# Side-chain swaps in a minibinder against RPABC3

A tyrosine that offers a binder both its ring and its β-strand backbone marks this site on RPABC3, a probable shared subunit of RNA polymerases I, II and III from Caenorhabditis briggsae.

Target sequence: MAGIIFDDMFSVKSVDPDGKKFDRVSRYFCDAESFKMELIIDINSQIYPLKQNDKFRLVLATTLREDGLADEGEYDPKAEYPRIKQYEYVMYGKVYRLEDDDSGTDGGQLAAYASFGGLLMRLKGEAINLHGFEVDMNLYLLMKKTDF

Starting minibinder, 89 residues: PRELNEEEVEYIQSLFEVNIEDGRQRVRDLGPSEKDVQKLIEDMRTHWSFHQVGDKYYMIRVEPSEDGKYMVPVEVYELTPEELVNMFQ

Modelled complex:
Amino acid sequence: MAGIIFDDMFSVKSVDPDGKKFDRVSRYFCDAESFKMELIIDINSQIYPLKQNDKFRLVLATTLREDGLADEGEYDPKAEYPRIKQYEYVMYGKVYRLEDDDSGTDGGQLAAYASFGGLLMRLKGEAINLHGFEVDMNLYLLMKKTDF
Amino acid sequence: PRELNEEEVEYIQSLFEVNIEDGRQRVRDLGPSEKDVQKLIEDMRTHWSFHQVGDKYYMIRVEPSEDGKYMVPVEVYELTPEELVNMFQ
């Protein structure tokens, strides 16, 4: 899919394990379901609260533009933006750091760090799953909860 | 993009205002590089961020408060879905 550089499901493992730092923002520690990935993400919990064991889809993309209408076959003005319409929470920000594991082994770990106006994300896992990230790139984050 | 009235601006400020020292600590807790802290502060001042709040989308830019203790939304606009999708492209 054009513009998508990451797409996986996560489960919240803990919320603010070091205690609260801001009244309005919580830090969530999450594990991926499909890839062996670790996610730390800051979310304004007054806007989009999550709790331990919640599951959600996370999409990181360089554009919100649709890649086509292959599945529907006809134009609908209300459906012009189905990508953003299907998600509950969108942020836009910038990758500020990439960190690799230089222990001398090929295919090591990579951590991508992004800021969405001061709300931080670290996505860490095998480098093969993080190929699309570059320092200073802009990106969109899209989330939706996937359980009740 | 739609300009917000004073009440709406105050609401957005209440959601996104950040004490600078607390923000520095959140950066340090993830990755202990002071260069990252300084880069993020400069990036927040010079770049827009977008955030969904309920059914609405906002673009926000922050600056240090007069006393230098907070990063405060100083430019805030509401975006339609079309504007959000087409911003920068």

All structures and binding outcomes here were computed, and none came from an assay.

In the starting model, the binder's first strand paired with that tyrosine, target Tyr92, and with target Val90. Binder helix 2 lay against target Phe22 and Leu120, helix 3 crossed target Lys94, Tyr96 and Arg97, and helix 4 reached target Leu64 and Arg65. Each mutant was compared with the parent sequence, meaning the best design up to that point. Swaps always refer to binder positions.

## Glu17Thr, Gly23Leu and His47Asp

The predicted consequence of Glu17Thr, Gly23Leu and His47Asp for complex formation was a gain. In helix 2, Leu23 rested against target Gly118, where glycine had made no lasting contact. Loop residue Asp47 formed a salt bridge with target Lys94, which histidine had only brushed, while position 17 still just grazed target Arg24. The added packing and charge pairing may both have helped, but neither was isolated. This mutant became the parent sequence.

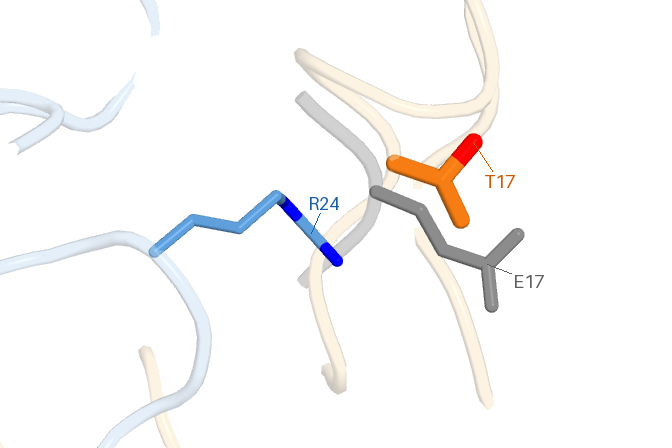
Glu17Thr beside target Arg24, with the old side chain gray, the new one orange and the target's residues blue. These views use one predicted model apiece and draw its polar contacts as dashes; the text goes by what most predictions agree on, which may be fewer bonds.

## Leu30Lys and Leu40Thr

Compared with the parent sequence, Leu30Lys with Leu40Thr probably reduced predicted affinity. Leu30 in helix 2 had nestled among target Arg27, Ile40, Tyr113, Leu120 and Arg122. Lysine kept only part of that packing and put a positive charge near target Arg27. In helix 3, Thr40 held target Tyr96 but lost target Ser115. Either the repulsion or the smaller, more polar threonine could have been responsible, and both swaps were dropped.

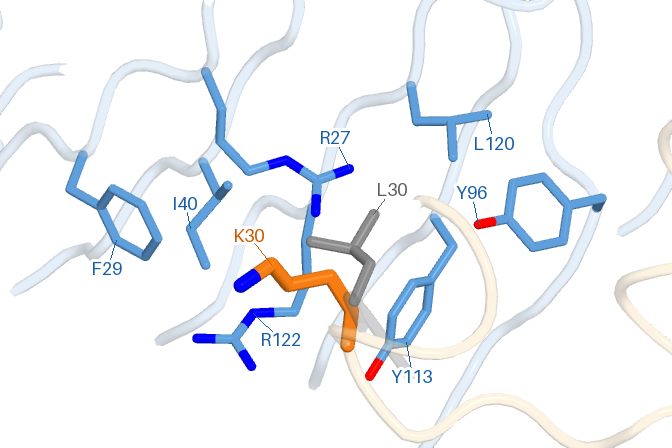
Leu30Lys among target Arg27, Ile40, Tyr113, Leu120 and Arg122.

## Asp36Ser

Under Asp36Ser, modelled binding was essentially unaffected. Serine in helix 3 stayed against target Tyr96 but gave up the salt bridge to target Arg97. That pair may have been worth little, as is common when water competes for the charges. Aspartate was retained.

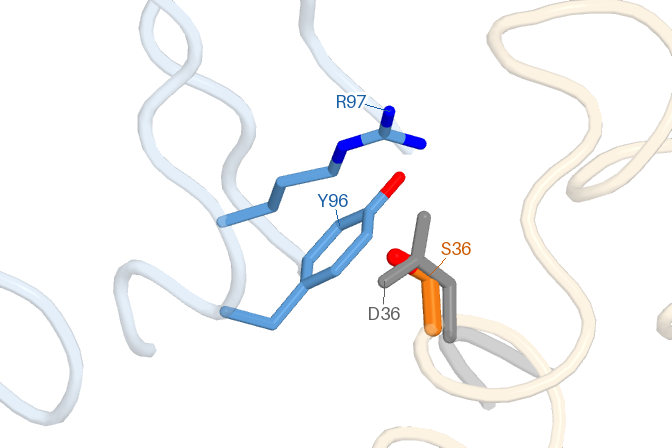
Asp36Ser with target Tyr96 and Arg97.

## Gln52Trp and Asn86Tyr

Given Gln52Trp and Asn86Tyr, the binder was expected to bind worse. Trp52 kept the strand pairing and spread over target Tyr87 through Val90, but lost glutamine's hydrogen bonds to the backbone of target Glu88 and Val90. In helix 4, Tyr86 exchanged a hydrogen bond to target Arg65 for packing against target Arg65 and Tyr81. Aromatic bulk may have been a poor substitute for glutamine's backbone bonds, though the swaps were not separated. Neither was kept.

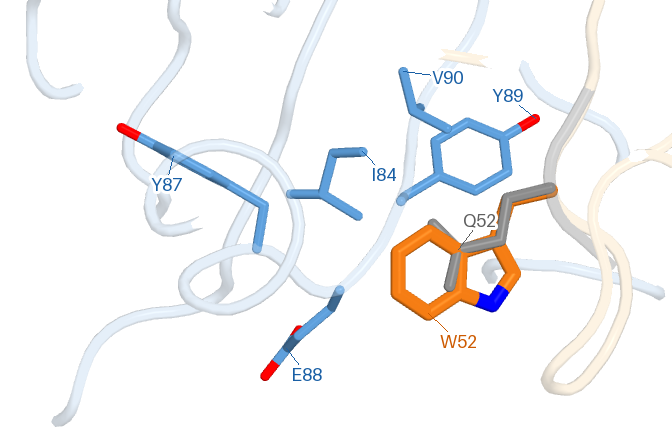
Gln52Trp alongside target Tyr87, Glu88, Tyr89 and Val90.

## Asp22Glu, Lys35Glu and Pro81Glu

Asp22Glu, Lys35Glu and Pro81Glu made no real difference to predicted complex formation. Glu22 stayed on target Phe22 and reached the backbone of target Asp23, while position 35 remained out of contact. Glu81 bridged to target Lys85, where proline had hardly met the target. Binder Arg26 lost its salt bridge to target Asp42, perhaps offsetting these additions. The parent sequence stood.

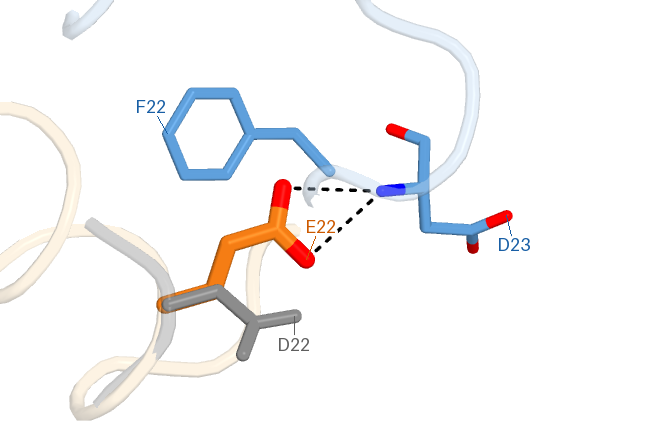
Asp22Glu near target Phe22 and Asp23.

## Leu30Met, Asn86Glu and Gln89Arg

Leu30Met, Asn86Glu and Gln89Arg were predicted to preserve affinity. Methionine kept all of leucine's partners and added target Met121, suggesting that this pocket accepted another flexible hydrophobic residue. Glu86 lost the hydrogen bond to target Arg65, and terminal position 89 made only glancing contact in either form. None was carried forward.

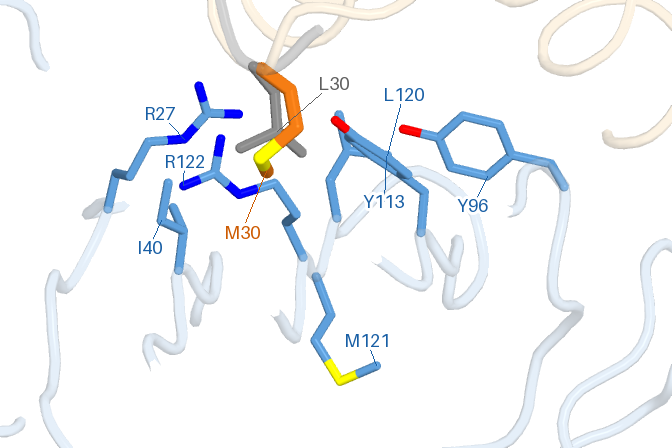
Leu30Met among target Arg27, Ile40, Tyr113, Leu120, Met121 and Arg122.

## Leu15Tyr

With Leu15Tyr, computed binding was about the same. Both residues, in helix 1, leaned on target Ile47 and hydrogen-bonded through their backbone to target Asn44. A backbone bond needs no particular side chain, which may explain the tolerance. Leucine stayed.

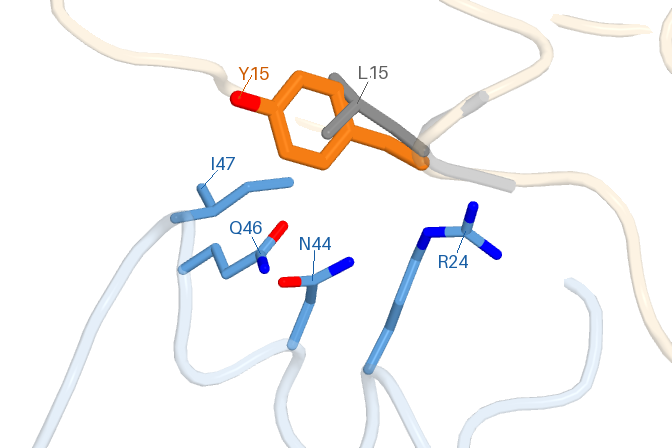
Leu15Tyr beside target Asn44, Gln46 and Ile47.

## Val85Glu and Asn86Glu

A binder carrying Val85Glu and Asn86Glu was expected to bind no differently. Glu85 lost valine's contact with target Tyr81, but kept target Leu64 and added a salt bridge and a hydrogen bond to target Arg65. Glu86 surrendered its own bond to that arginine and sat near the like charge of target Asp71. The effects may have cancelled, and the mutant was set aside.

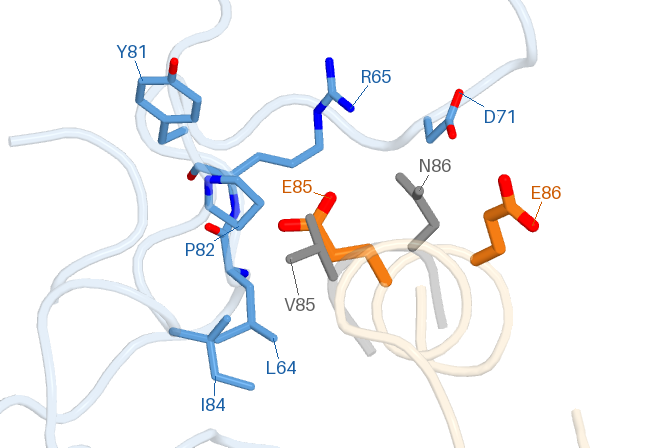
Val85Glu and Asn86Glu with target Leu64, Arg65, Asp71 and Tyr81.

## Leu30Asp, Gly31Leu and Glu82Leu

For Leu30Asp, Gly31Leu and Glu82Leu, the computed effect on complex formation was negligible. Asp30 left most of leucine's pocket partners, keeping target Tyr113 and hydrogen-bonding to target Tyr96 and Arg97. Leu31 covered those last two residues, which glycine had not engaged, and Leu82 added target Pro77 to its neighbours. The new contacts may have compensated for the lost pocket packing. The parent sequence was unchanged.

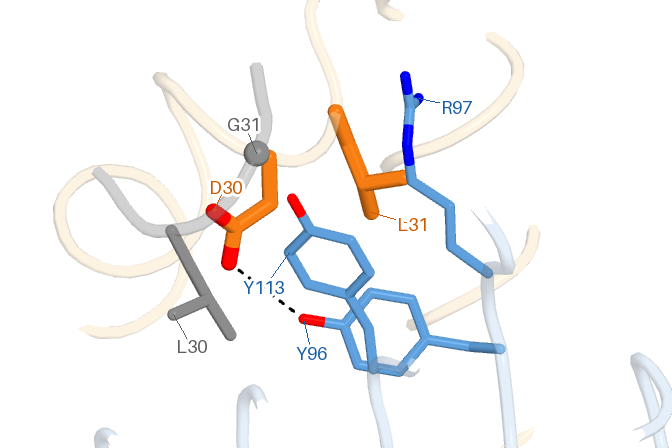
Leu30Asp and Gly31Leu near target Tyr96, Arg97 and Tyr113, with the old binder laid onto the new pose.

## Leu84Met

Relative to the parent sequence, Leu84Met was predicted to leave affinity intact. Methionine in helix 4 kept target Leu64 and also reached target Ile84, while binder Glu82 and Val85 slipped off target Tyr81. Packing seemed merely redistributed, and the swap was not adopted.

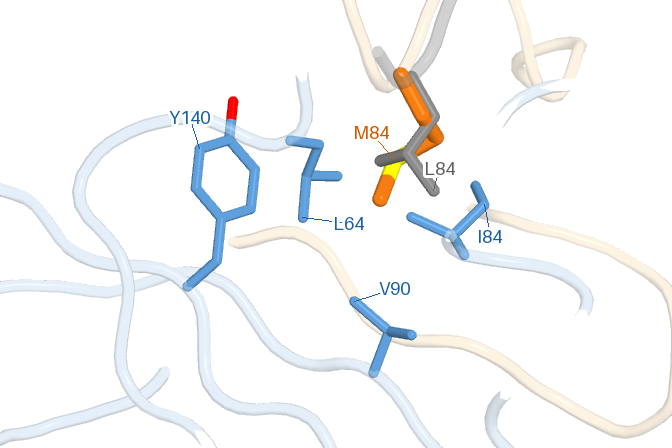
Leu84Met among target Leu64, Ile84, Val90 and Tyr140.

## Leu84Ile and Val85Trp

Under Leu84Ile and Val85Trp, predicted binding held level. Binder position 84 shifted from target Leu64 to target Ile84. Trp85 left target Leu64 and Tyr81 to lie along target Arg65 and Glu66, bonding to the latter's backbone. Helix 4 apparently had several comparable ways to sit here. Neither swap was retained.

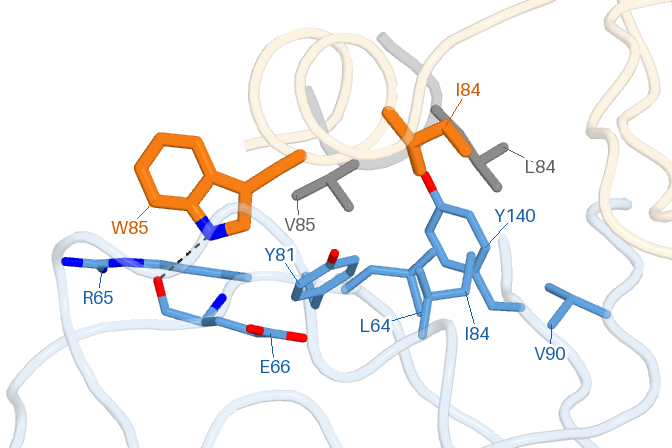
Leu84Ile and Val85Trp with target Leu64, Arg65, Glu66, Tyr81 and Ile84.

## Asp43Ile

Given Asp43Ile, the binder was expected to bind slightly better. Aspartate in helix 3 had bridged to target Lys94 but also sat close to the negative charge of target Asp136. Isoleucine instead packed against the lysine, whose long hydrocarbon stem can suit a nonpolar neighbour. Relief of the repulsion plausibly outweighed the lost bridge, especially with binder Asp47 available to pair with the same lysine. This mutant became the parent sequence.

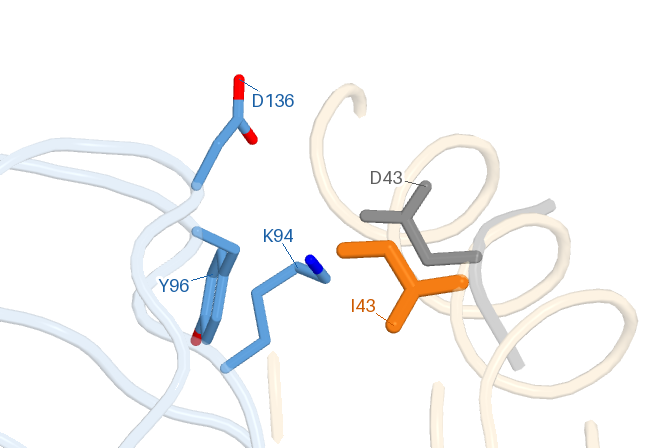
Asp43Ile beside target Lys94, Tyr96 and Asp136.

## Val27Ile

The predicted result of Val27Ile for complex formation was probably a loss. Valine in helix 2 had only skimmed target Leu120 in the parent sequence. Isoleucine packed against it, while binder Leu23 moved from target Leu120 to target Gly118. Crowding was possible, but the contacts gave no clear explanation. Valine was kept.

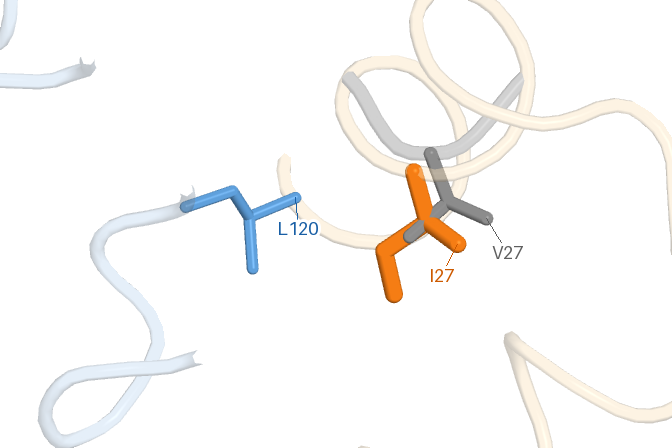
Val27Ile next to target Leu120.

## Lys35Glu and Ile41Leu

Lys35Glu and Ile41Leu were predicted to maintain the affinity of the parent sequence. Neither helix 3 position engaged the target consistently before or after, which probably explained why even a charge reversal mattered so little. Both swaps were left behind.

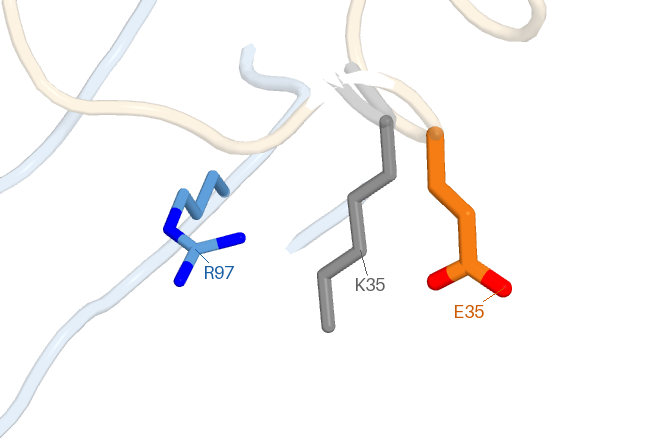
Lys35Glu shown with target Arg97.

## Leu40Ile and Phe50Ala

With Leu40Ile and Phe50Ala, modelled binding was slightly better. Binder Ile40 touched target Tyr96 and Leu120, as leucine had. Ala50 preserved the backbone pairing with target Tyr92 but lost the ring's packing against target Tyr92 and Tyr140. Meanwhile binder Leu84 moved from target Leu64 onto target Tyr140, and binder Tyr57 reached target Val90. Removing the ring may have let these neighbours settle in, though neither swap was tested alone. Both entered the parent sequence.

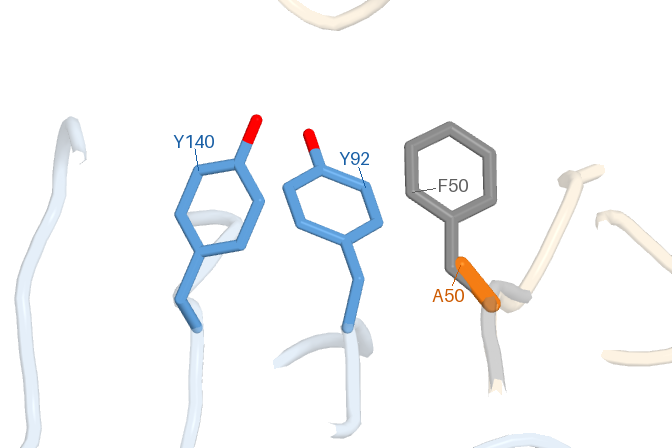
Phe50Ala beside target Tyr92 and Tyr140.

## Asp22Glu and Asp47Gln

A binder with Asp22Glu and Asp47Gln was expected to bind much as before. Position 22 stayed against target Phe22. Gln47 replaced the salt bridge to target Lys94 with a hydrogen bond and packing, suggesting that a neutral polar partner could also serve this lysine. The parent sequence kept both aspartates.

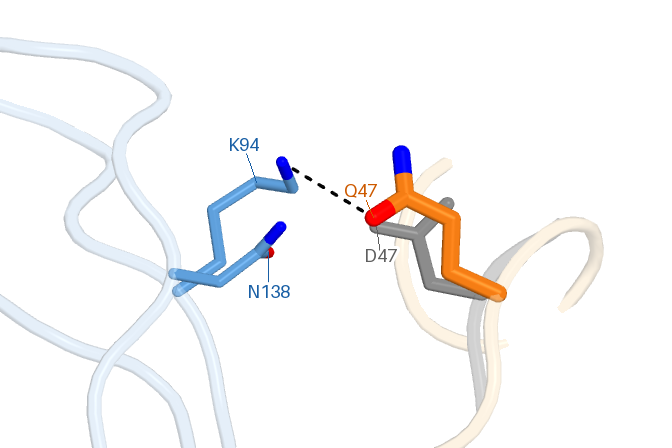
Asp47Gln near target Lys94 and Asn138.

## Arg26Glu, Pro32Met and Phe88Leu

Arg26Glu, Pro32Met and Phe88Leu brought no appreciable change in predicted complex formation. Binder Arg26 had paired with target Asp42 while lying near the like charge of target Arg27. Glutamate reversed that arrangement, so each charge met both attraction and repulsion. Met32 traded target Arg97 for target Tyr96, and Leu88 kept its packing with target Tyr92 while adding target Thr62, Asn138 and Tyr140. The mutant was not taken further.

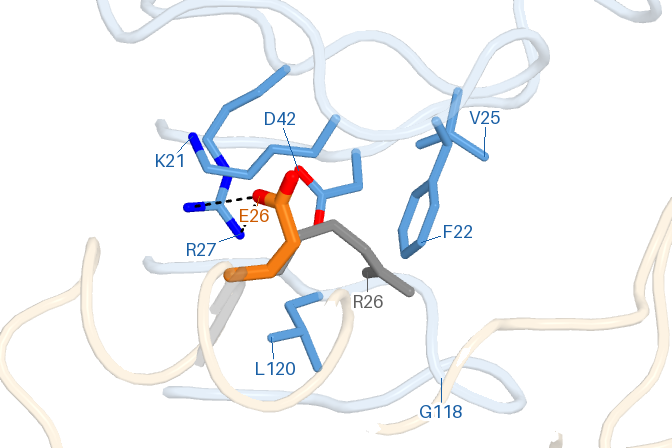
Arg26Glu among target Lys21, Phe22, Arg27 and Asp42.

## Gln25Tyr and Leu84Tyr

Compared with the parent sequence, Gln25Tyr and Leu84Tyr were predicted to preserve affinity. Tyr25 kept target Phe22, added target Lys20 and hydrogen-bonded to target Asp18. Tyr84 retained leucine's partners and reached target Val90 and the backbone of target Tyr92. The contacts did not explain why these additions brought no benefit, and neither swap was kept.

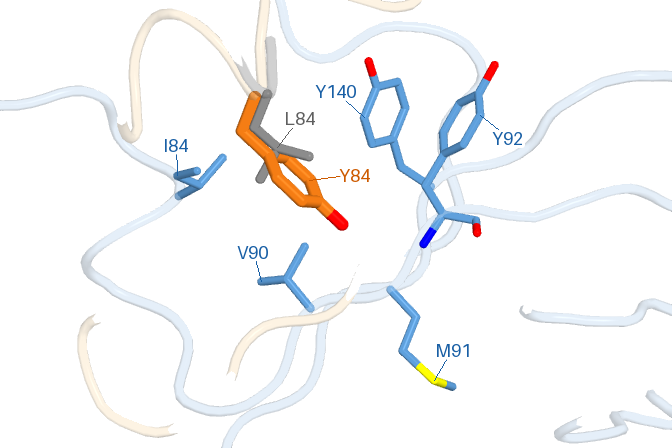
Leu84Tyr among target Ile84, Val90, Tyr92 and Tyr140.

## The resulting design

The best design overall carried Glu17Thr, Gly23Leu, Leu40Ile, Asp43Ile, His47Asp and Phe50Ala. It was predicted to bind far better than the start, and its interface was modelled with confidence.

Final sequence: PRELNEEEVEYIQSLFTVNIEDLRQRVRDLGPSEKDVQKIIEIMRTDWSAHQVGDKYYMIRVEPSEDGKYMVPVEVYELTPEELVNMFQ

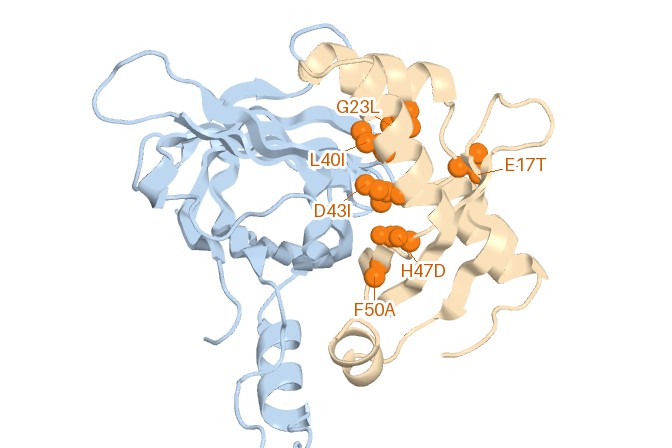
The whole final complex, with the target pale blue, the binder pale orange and side chains that differ from the start as orange spheres.

## What this target wants from a binder

The predictions favored a binder strand paired with target Val90 and Tyr92, with glutamine at binder position 52 bonding to the target backbone. Alanine sufficed at position 50, in combination with isoleucine at 40. Around target Lys94, they favored a nonpolar residue at binder position 43 and aspartate at 47, where glutamine also served.

In helix 2, the models favored valine at 27 and accepted leucine or methionine at 30, in the pocket by target Tyr113 and Leu120. Aspartate at 30 held level in a mutant that also had leucine at 31. Binder positions 15, 84 and 85 supplied packing but tolerated varied side chains, and position 26 took either charge.

The predictions argued against an acid at binder position 43, close to target Asp136, and against Gln52Trp combined with Asn86Tyr. Less certainly, they disfavored isoleucine at 27 and Leu30Lys combined with Leu40Thr. Extra salt bridges or larger side chains along helix 4 did not improve predicted binding in any mutant that carried them.